# A minibinder for the loops of a tRNA methyltransferase

The surface this binder covered on its target, tRNA (adenine-N6)-methyltransferase, was made mostly of loops, with a few helical residues and a little strand. It offered a mixture of aromatic rings, charged side chains and exposed backbone.

The target sequence: MAGFQTKTFLKHDDYMTPKSAWENIAHLIPKDKIIWEAFYGDGKSGEYLTELGFDVIHRPIDFFENDLGDIIVSNPPFSKSKEIIKRLSELDKPFIIIMPSSKINTSYFRENFKNKGLQIIIPRKRIHFTKHIDGKPVEGWKNATCFDCFYYCYKMNFDNDIEWLL

The starting binder, 71 residues long: SEVYEILKAELKDEESLLKAFNANMAAYLNLPDDMEDDPIIKKMKKLSEELYDAFVPLIYEFEEKRRQQQQ

The predicted pose of the binder on its target:
Amino acid sequence: MAGFQTKTFLKHDDYMTPKSAWENIAHLIPKDKIIWEAFYGDGKSGEYLTELGFDVIHRPIDFFENDLGDIIVSNPPFSKSKEIIKRLSELDKPFIIIMPSSKINTSYFRENFKNKGLQIIIPRKRIHFTKHIDGKPVEGWKNATCFDCFYYCYKMNFDNDIEWLL
Amino acid sequence: SEVYEILKAELKDEESLLKAFNANMAAYLNLPDDMEDDPIIKKMKKLSEELYDAFVPLIYEFEEKRRQQQQ
């Protein structure tokens, strides 16, 4: 890894995933599959998945120009949801992505995933991200996230279409 | 900026500032993103970005005050 962090995300998109967001679903992810953390961010998300015992590809490369790993597990930028959902539909590979819960009710989510067997994991508690400003975390943002997310899952073959985390 | 001066005058402590910043971020993320060509939605996104730009220096000012008080 080159060790640099791209600054191409919009300023409203620097929400860094806590390790607990992956810990809480780790039991649902097959250990024998290669994970692609498609949105590198500050590099911590991929490190957390690796610490949890997964084989992870996590590089600061363009999601829209690549197709890597067996399963995409990522927290993509929230302001680019339309383009990301369309690309995920085109790739047609298994994924688990964190997005705001309101995204399920969009036209582009319906157009791409209606009747495709999408499954949803509902967190037990609100996921609290670390907001970065100019590449640095904002002190005092602990437990301050004001929106809710789901894990949107595809081709993961869970037992239930809605999985309520304990 | 005018927005900056209004916010500085109204938000007297760091807790209030961060609440307002977080509220703006939540509002932005909940704007309908499948109405991107709607002129009202575009204006709301632009307003949110102007607020963000005004909040950032205020956040840094409070961080600097805290750092100085701890010396």

None of these binders was ever made or assayed, so the structures and outcomes are all predictions. We will compare each mutant with the template, meaning the best design up to that point.

## Around the target's Lys11 and His12

We begin on binder helix 3, where changing Glu49 to Asp left the ranking about where it was. Glutamate had rested against target His12, while the shorter aspartate formed a salt bridge with target Lys11. The trade was apparently even, and the starting design remained the template.

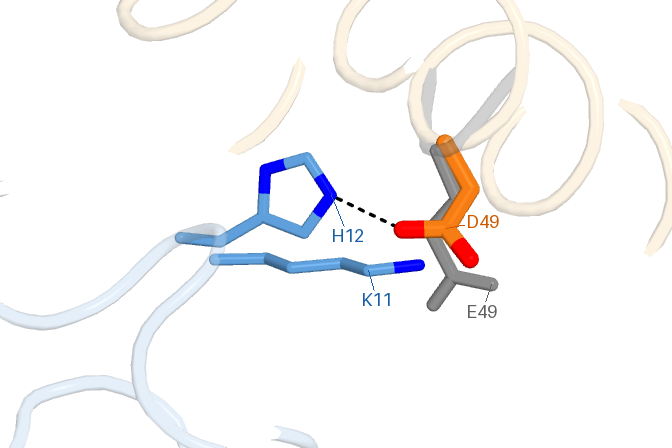
Glu49 to Asp, with the old side chain in gray, the new one in orange, and target Lys11 and His12 in blue. These views use one predicted model apiece and draw its polar contacts as dashes; the text follows the consensus of the predictions, so the two can differ.

The next mutant combined Val3 to Leu, Glu15 to Asp, Met25 to Glu and Leu31 to Ile, and the calculation had no real preference, so it was set aside. Binder positions 3, 15 and 31 had no lasting contact before or after. On helix 2, Met25 had packed against target His12, Tyr15 and Lys131. Glutamate still lay against both rings, hydrogen-bonded to them and paired with the lysine. Meanwhile, binder Asp33 gave up its bonds to target Lys103 and Tyr108 for contacts with Thr106 and Ser107, so gains and losses may have cancelled.

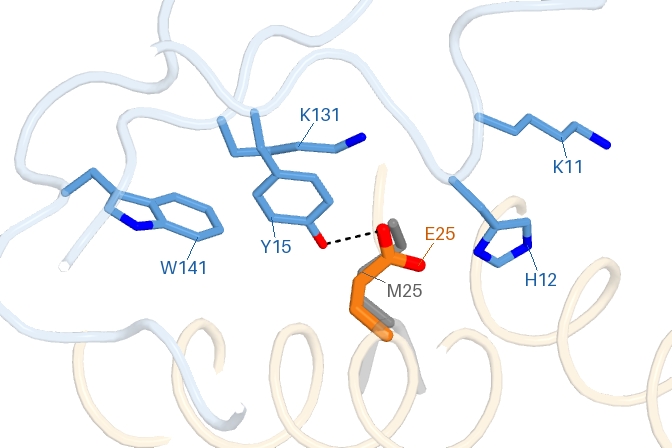
Met25 to Glu, near target His12, Tyr15 and Lys131.

Asn22 to Met, Glu49 to Thr, Tyr52 to Trp and Asp53 to Trp, made together, ranked lower. Binder Asn22 and Tyr52 had hydrogen-bonded to the target backbone at Ala144 and Lys11 respectively, and Asp53 had paired with that lysine's charge. The mutant could not be placed reliably. Replacing polar groups with bulk is a plausible cause, though no single change can be blamed.

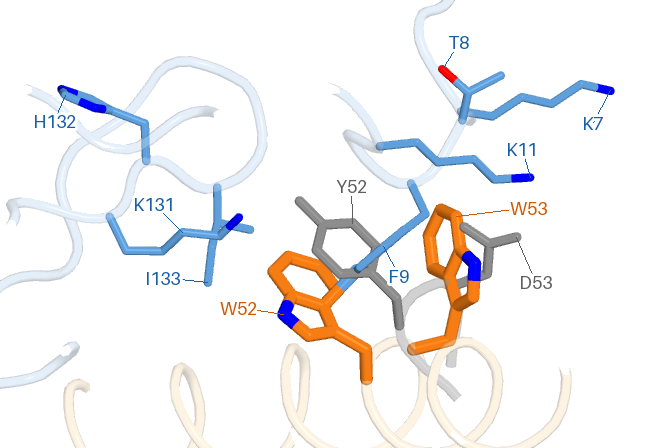
Tyr52 to Trp and Asp53 to Trp, with target Phe9, Lys11, Lys131 and Ile133.

## Around the target's Ile133 and Asp134

Farther along helix 3, Tyr60 to His ranked level with the template and was not kept. Histidine preserved the hydrogen bond to target Asp134. Elsewhere, binder Asn22 lost its bond to the target's Ala144 backbone, at no evident net cost.

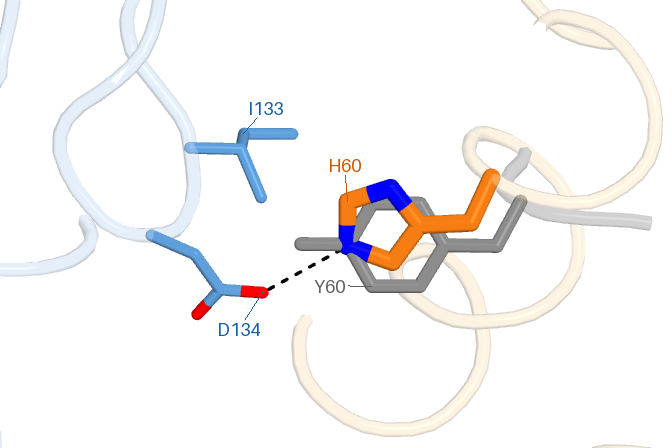
Tyr60 to His, beside target Ile133 and Asp134.

What about Tyr60 to Lys? The calculation neither favored nor disfavored it, and tyrosine stayed. The hydrogen bond to target Asp134 became a salt bridge, which suggests that several kinds of polar partner served this aspartate about equally.

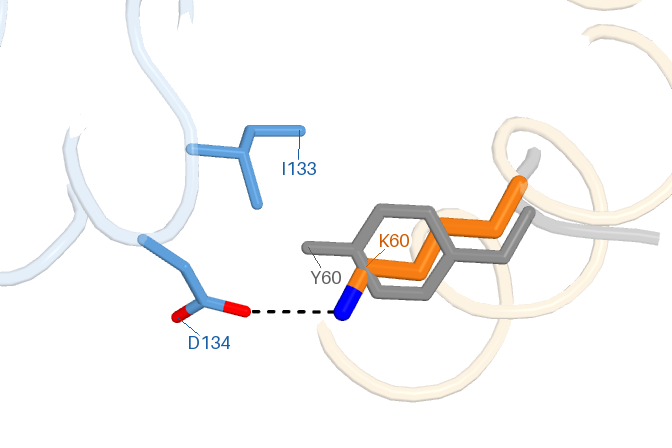
Tyr60 to Lys, beside target Ile133 and Asp134.

On helix 2, Phe21 to Tyr made the design less likely to bind, by the model. The phenyl ring had nestled among target Lys131, Ile133 and Trp141, and with tyrosine no dependable binding arrangement emerged. Notice that the only addition was a hydroxyl. It probably lacked either room or a hydrogen-bond partner.

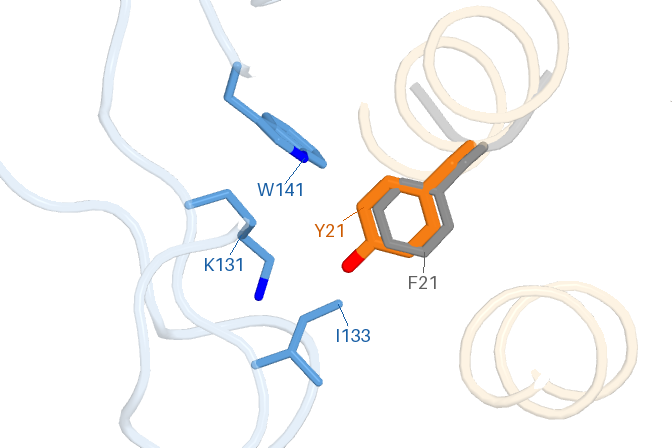
Phe21 to Tyr, among target Lys131, Ile133 and Trp141.

## Across the binder's helices

Ala9 to Gly, on helix 1, made no appreciable difference to the ranking and was not adopted. Neither residue held a contact with the target. Glycine tends to loosen a helix, but no such penalty showed here.

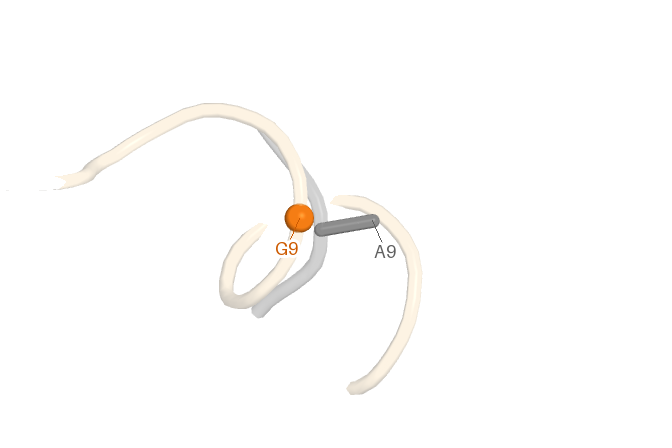
Ala9 to Gly, with no target residue near enough to draw.

A mutant carrying Tyr28 to Gln, Asn30 to Ser, Glu36 to Lys and Glu49 to Asp was disfavored by the calculation. Binder Tyr28 and Glu49 had leaned on target His12, whereas Asn30 and Glu36 only grazed target Ser102 and Lys82. The new complex was too uncertain to read. Since Asp49 alone had been neutral, suspicion falls on the other changes, perhaps the loss of the Tyr28 ring.

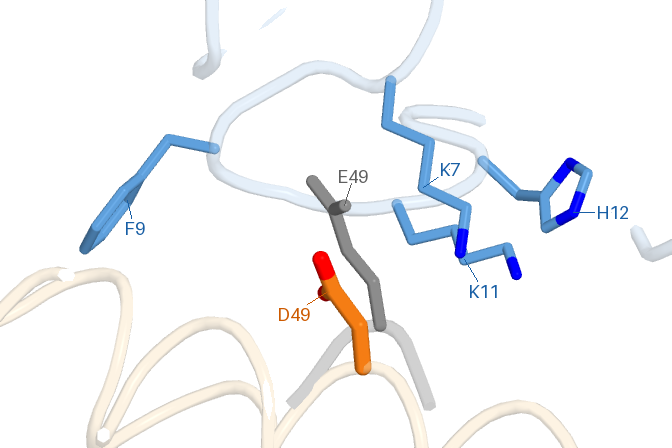
Glu49 to Asp, with target Lys7, Phe9, Lys11 and His12.

Another combination, Ala26 to Met, Asp33 to Lys, Tyr52 to Leu and Val56 to Asn, was inferior by the score. It had no trustworthy position on the target. Binder Ala26, Tyr52 and Val56 had packed at target Cys146, His12 and Ile133 respectively, and Asp33 had paired with target Lys103. Crowding, lost packing or repulsion between lysines could each have contributed.

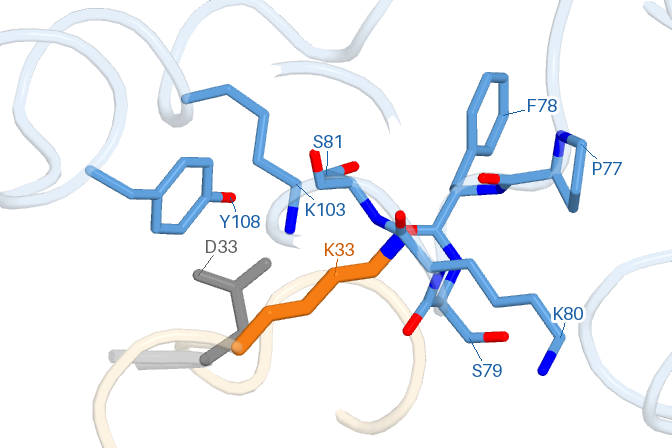
Asp33 to Lys, laid onto the earlier design's pose, near target Phe78, Lys103 and Tyr108.

## The end of helix 2 and the following loop

Leu29 to Ile ranked higher, and this mutant became the template. Leucine had sat against target Tyr15, Phe78 and Phe147. Isoleucine kept Tyr15 and Phe147 but touched the target's Pro100 in place of Phe78. These side chains are equal in size and differ in where they branch, so the gain probably came from shape.

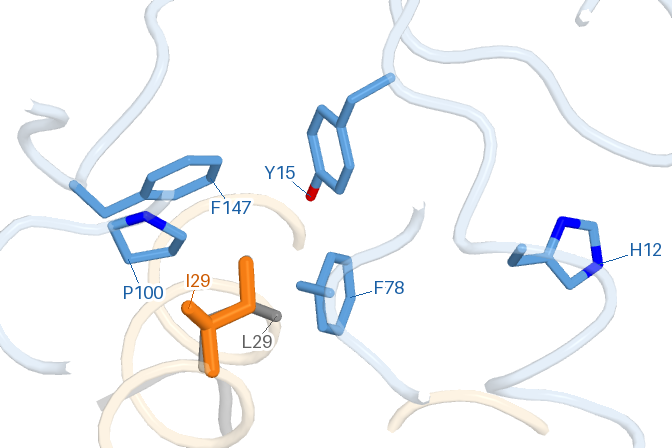
Leu29 to Ile, among target Tyr15, Phe78, Pro100 and Phe147.

At the same position, Ile29 to Lys was predicted to diminish binding sharply. Where isoleucine had fitted against target Tyr15, Pro100 and Phe147, lysine gave no convincing complex. Burying a charge in this largely nonpolar patch was the likely problem.

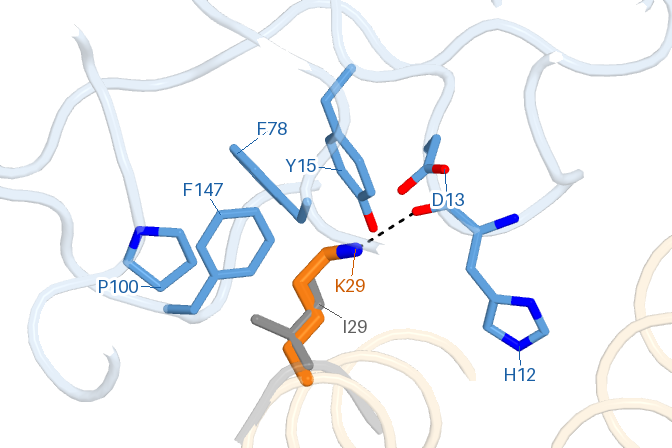
Ile29 to Lys, with target Tyr15, Phe78, Pro100 and Phe147.

In the binder's loop, Asp33 to Ala ranked far lower. Aspartate had made a salt bridge to target Lys103 and had both packed against and hydrogen-bonded to target Tyr108. A methyl group can supply neither bond, and the binder's placement became uncertain, suggesting that this carboxylate was an anchor.

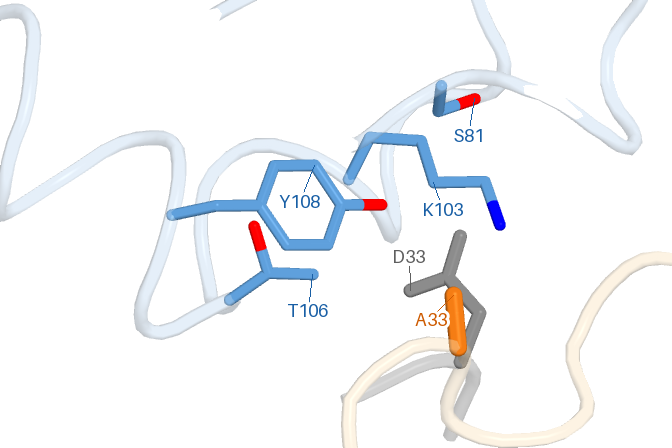
Asp33 to Ala, near target Lys103, Thr106 and Tyr108.

Next door, Asp34 to Met was disfavored by the calculation. Aspartate had lain along target Thr106, Ser107 and Tyr108, hydrogen-bonding to the serine's side chain and backbone. Methionine found no stable partner, and contacts shifted along helix 2, where Ala26 lost target Cys146 and Phe147. A short hydrogen-bond acceptor seemed to suit this spot.

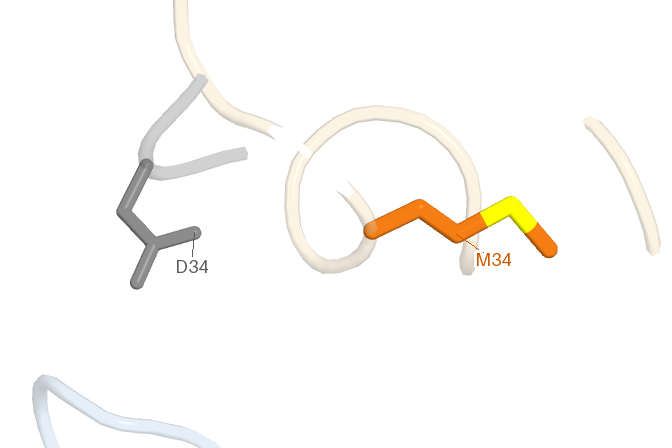
Asp34 to Met, with the old binder laid onto the new pose and no target residue near enough to draw.

## The target loops bearing Trp141 and His12

Near the start of helix 2, Leu18 to Glu was predicted to boost binding greatly, and it was carried into the template. Leucine had simply rested on target Trp141. Glutamate kept that contact, packed against target Lys142, and hydrogen-bonded to the backbone of Lys142, Asn143 and Ala144. Backbone NH groups in a loop can cradle a carboxylate, which probably explains the gain. Binder Ile59 and Glu63 also came to rest on target Val138.

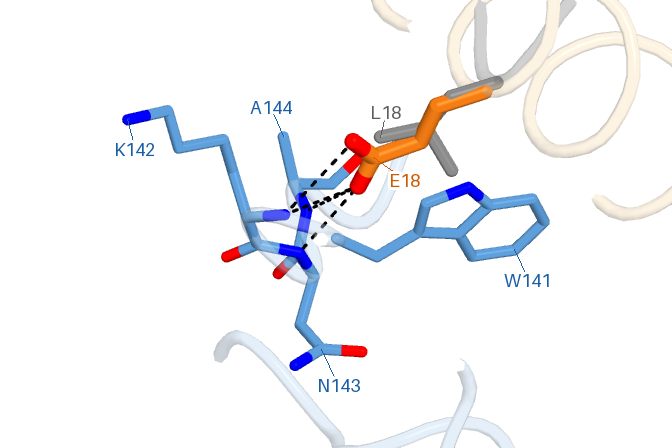
Leu18 to Glu, with target Trp141, Lys142, Asn143 and Ala144.

Then came Ala23 to Ser, Met25 to Glu, Lys43 to Glu and Glu49 to Asp. This mutant was superior by the score and became the template. Binder Glu25 added hydrogen bonds to target His12 and Tyr15 and a salt bridge to Lys131, while binder Asp49 exchanged packing on His12 for a hydrogen bond. Position 23 still only brushed target Cys146, and position 43 had no lasting contact. There were losses too, including the bond from binder Glu18 to target Ala144. It is tempting to credit the polar network around His12, but no change was isolated here, and Glu25 and Asp49 had each appeared earlier without a gain.

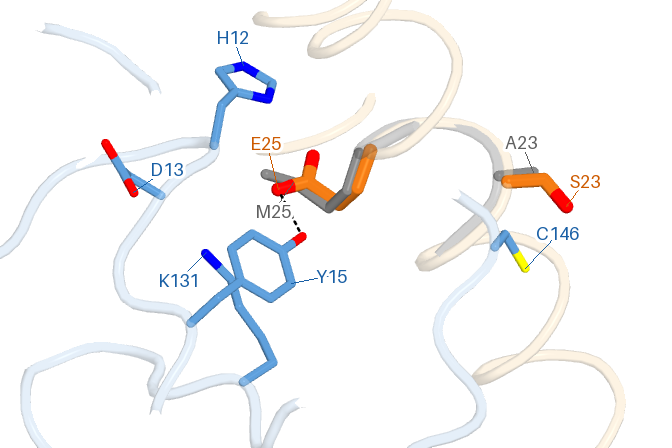
Met25 to Glu and Ala23 to Ser, with target His12, Tyr15, Lys131 and Cys146.

With Glu18 to Trp, the design was less likely to bind, by the model. The indole spread over target Val138, Gly140 and Trp141, but the glutamate's bonds to the backbone of target Lys142 and Asn143 were gone. Broader packing apparently could not replace them.

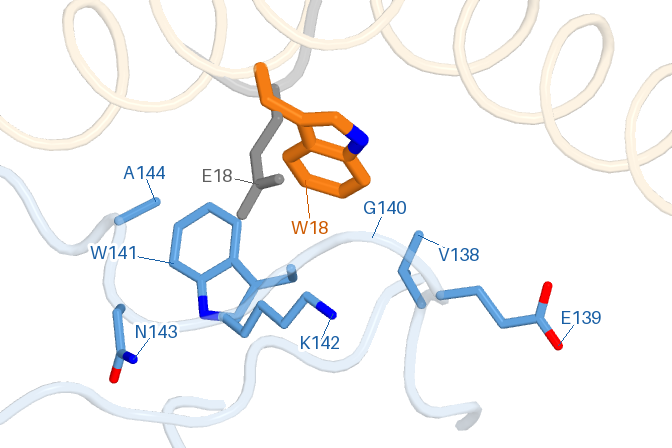
Glu18 to Trp, beside the target loop from Val138 to Ala144.

Ser23 to Val ranked about the same, so serine remained. Either side chain only skimmed target Cys146. Some contacts returned elsewhere, including the bond from binder Glu18 to target Ala144, without any evident benefit.

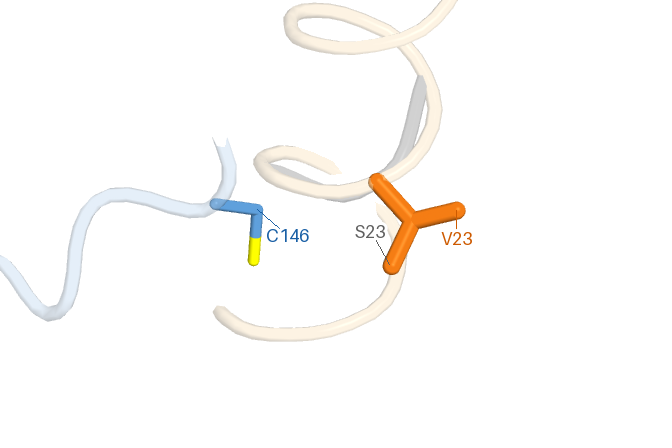
Ser23 to Val, near target Cys146.

Together, Glu18 to Gln, Glu25 to Met, Leu31 to Phe and Tyr60 to Lys were strongly disfavored by the calculation. Binder Gln18 stayed on target Trp141 but lacked the backbone hydrogen bonds, and Met25 gave up the polar links to target His12, Tyr15 and Lys131. Binder Phe31 had no consistent contact, while Lys60 paired with target Asp134, as it had when it was neutral alone. Losing the carboxylates is the likeliest cause, though we cannot divide the blame.

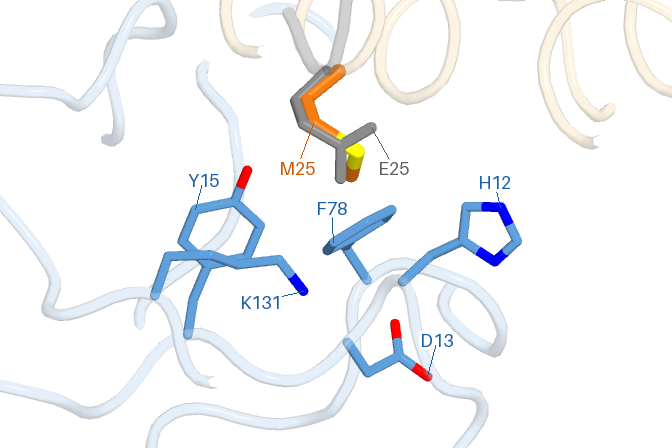
Glu25 to Met, with target His12, Tyr15, Phe78 and Lys131.

Back on helix 3, Tyr52 to Glu ranked lower. Glutamate kept the tyrosine's packing against target Lys11 and His12 and even added hydrogen bonds to the histidine's side chain and backbone. The contacts do not explain this result.

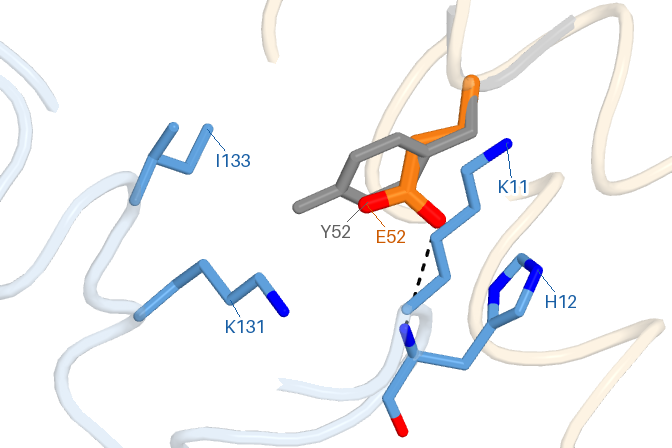
Tyr52 to Glu, with target Lys11, His12, Lys131 and Ile133.

## The interface as a whole

The best design overall carried Leu18 to Glu, Ala23 to Ser, Met25 to Glu, Leu29 to Ile, Lys43 to Glu and Glu49 to Asp. It ranked far higher than the start, and its interface was predicted with confidence.

Its sequence: SEVYEILKAELKDEESLEKAFNSNEAAYINLPDDMEDDPIIKEMKKLSDELYDAFVPLIYEFEEKRRQQQQ

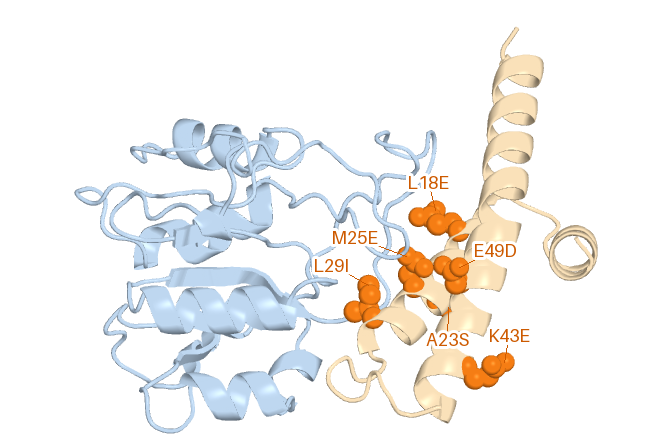
The whole final complex, with the target in pale blue, the binder in pale orange, and side chains that differ from the start as orange spheres.

So what did this target want? The predictions favored a nonpolar center on binder helix 2, flanked by acidic anchors. In the center, they preferred phenylalanine at position 21, against target Ile133 and Trp141, and isoleucine at 29, against target Tyr15, Pro100 and Phe147. The anchors were glutamate at 18, for the backbone just past target Trp141, and aspartates at 33 and 34, for target Lys103, Ser107 and Tyr108. Around target His12, binder Glu25 and Asp49 were favored as part of a group of changes, and tyrosine was preferred to glutamate at 52.

Binder positions 9 and 23 tolerated the small residues tried, and 60 accepted different partners for target Asp134. What the predictions advised against was a hydroxyl on the ring at 21, a positive charge at 29, and nonpolar side chains, large or small, in place of the carboxylates at 18, 33 and 34.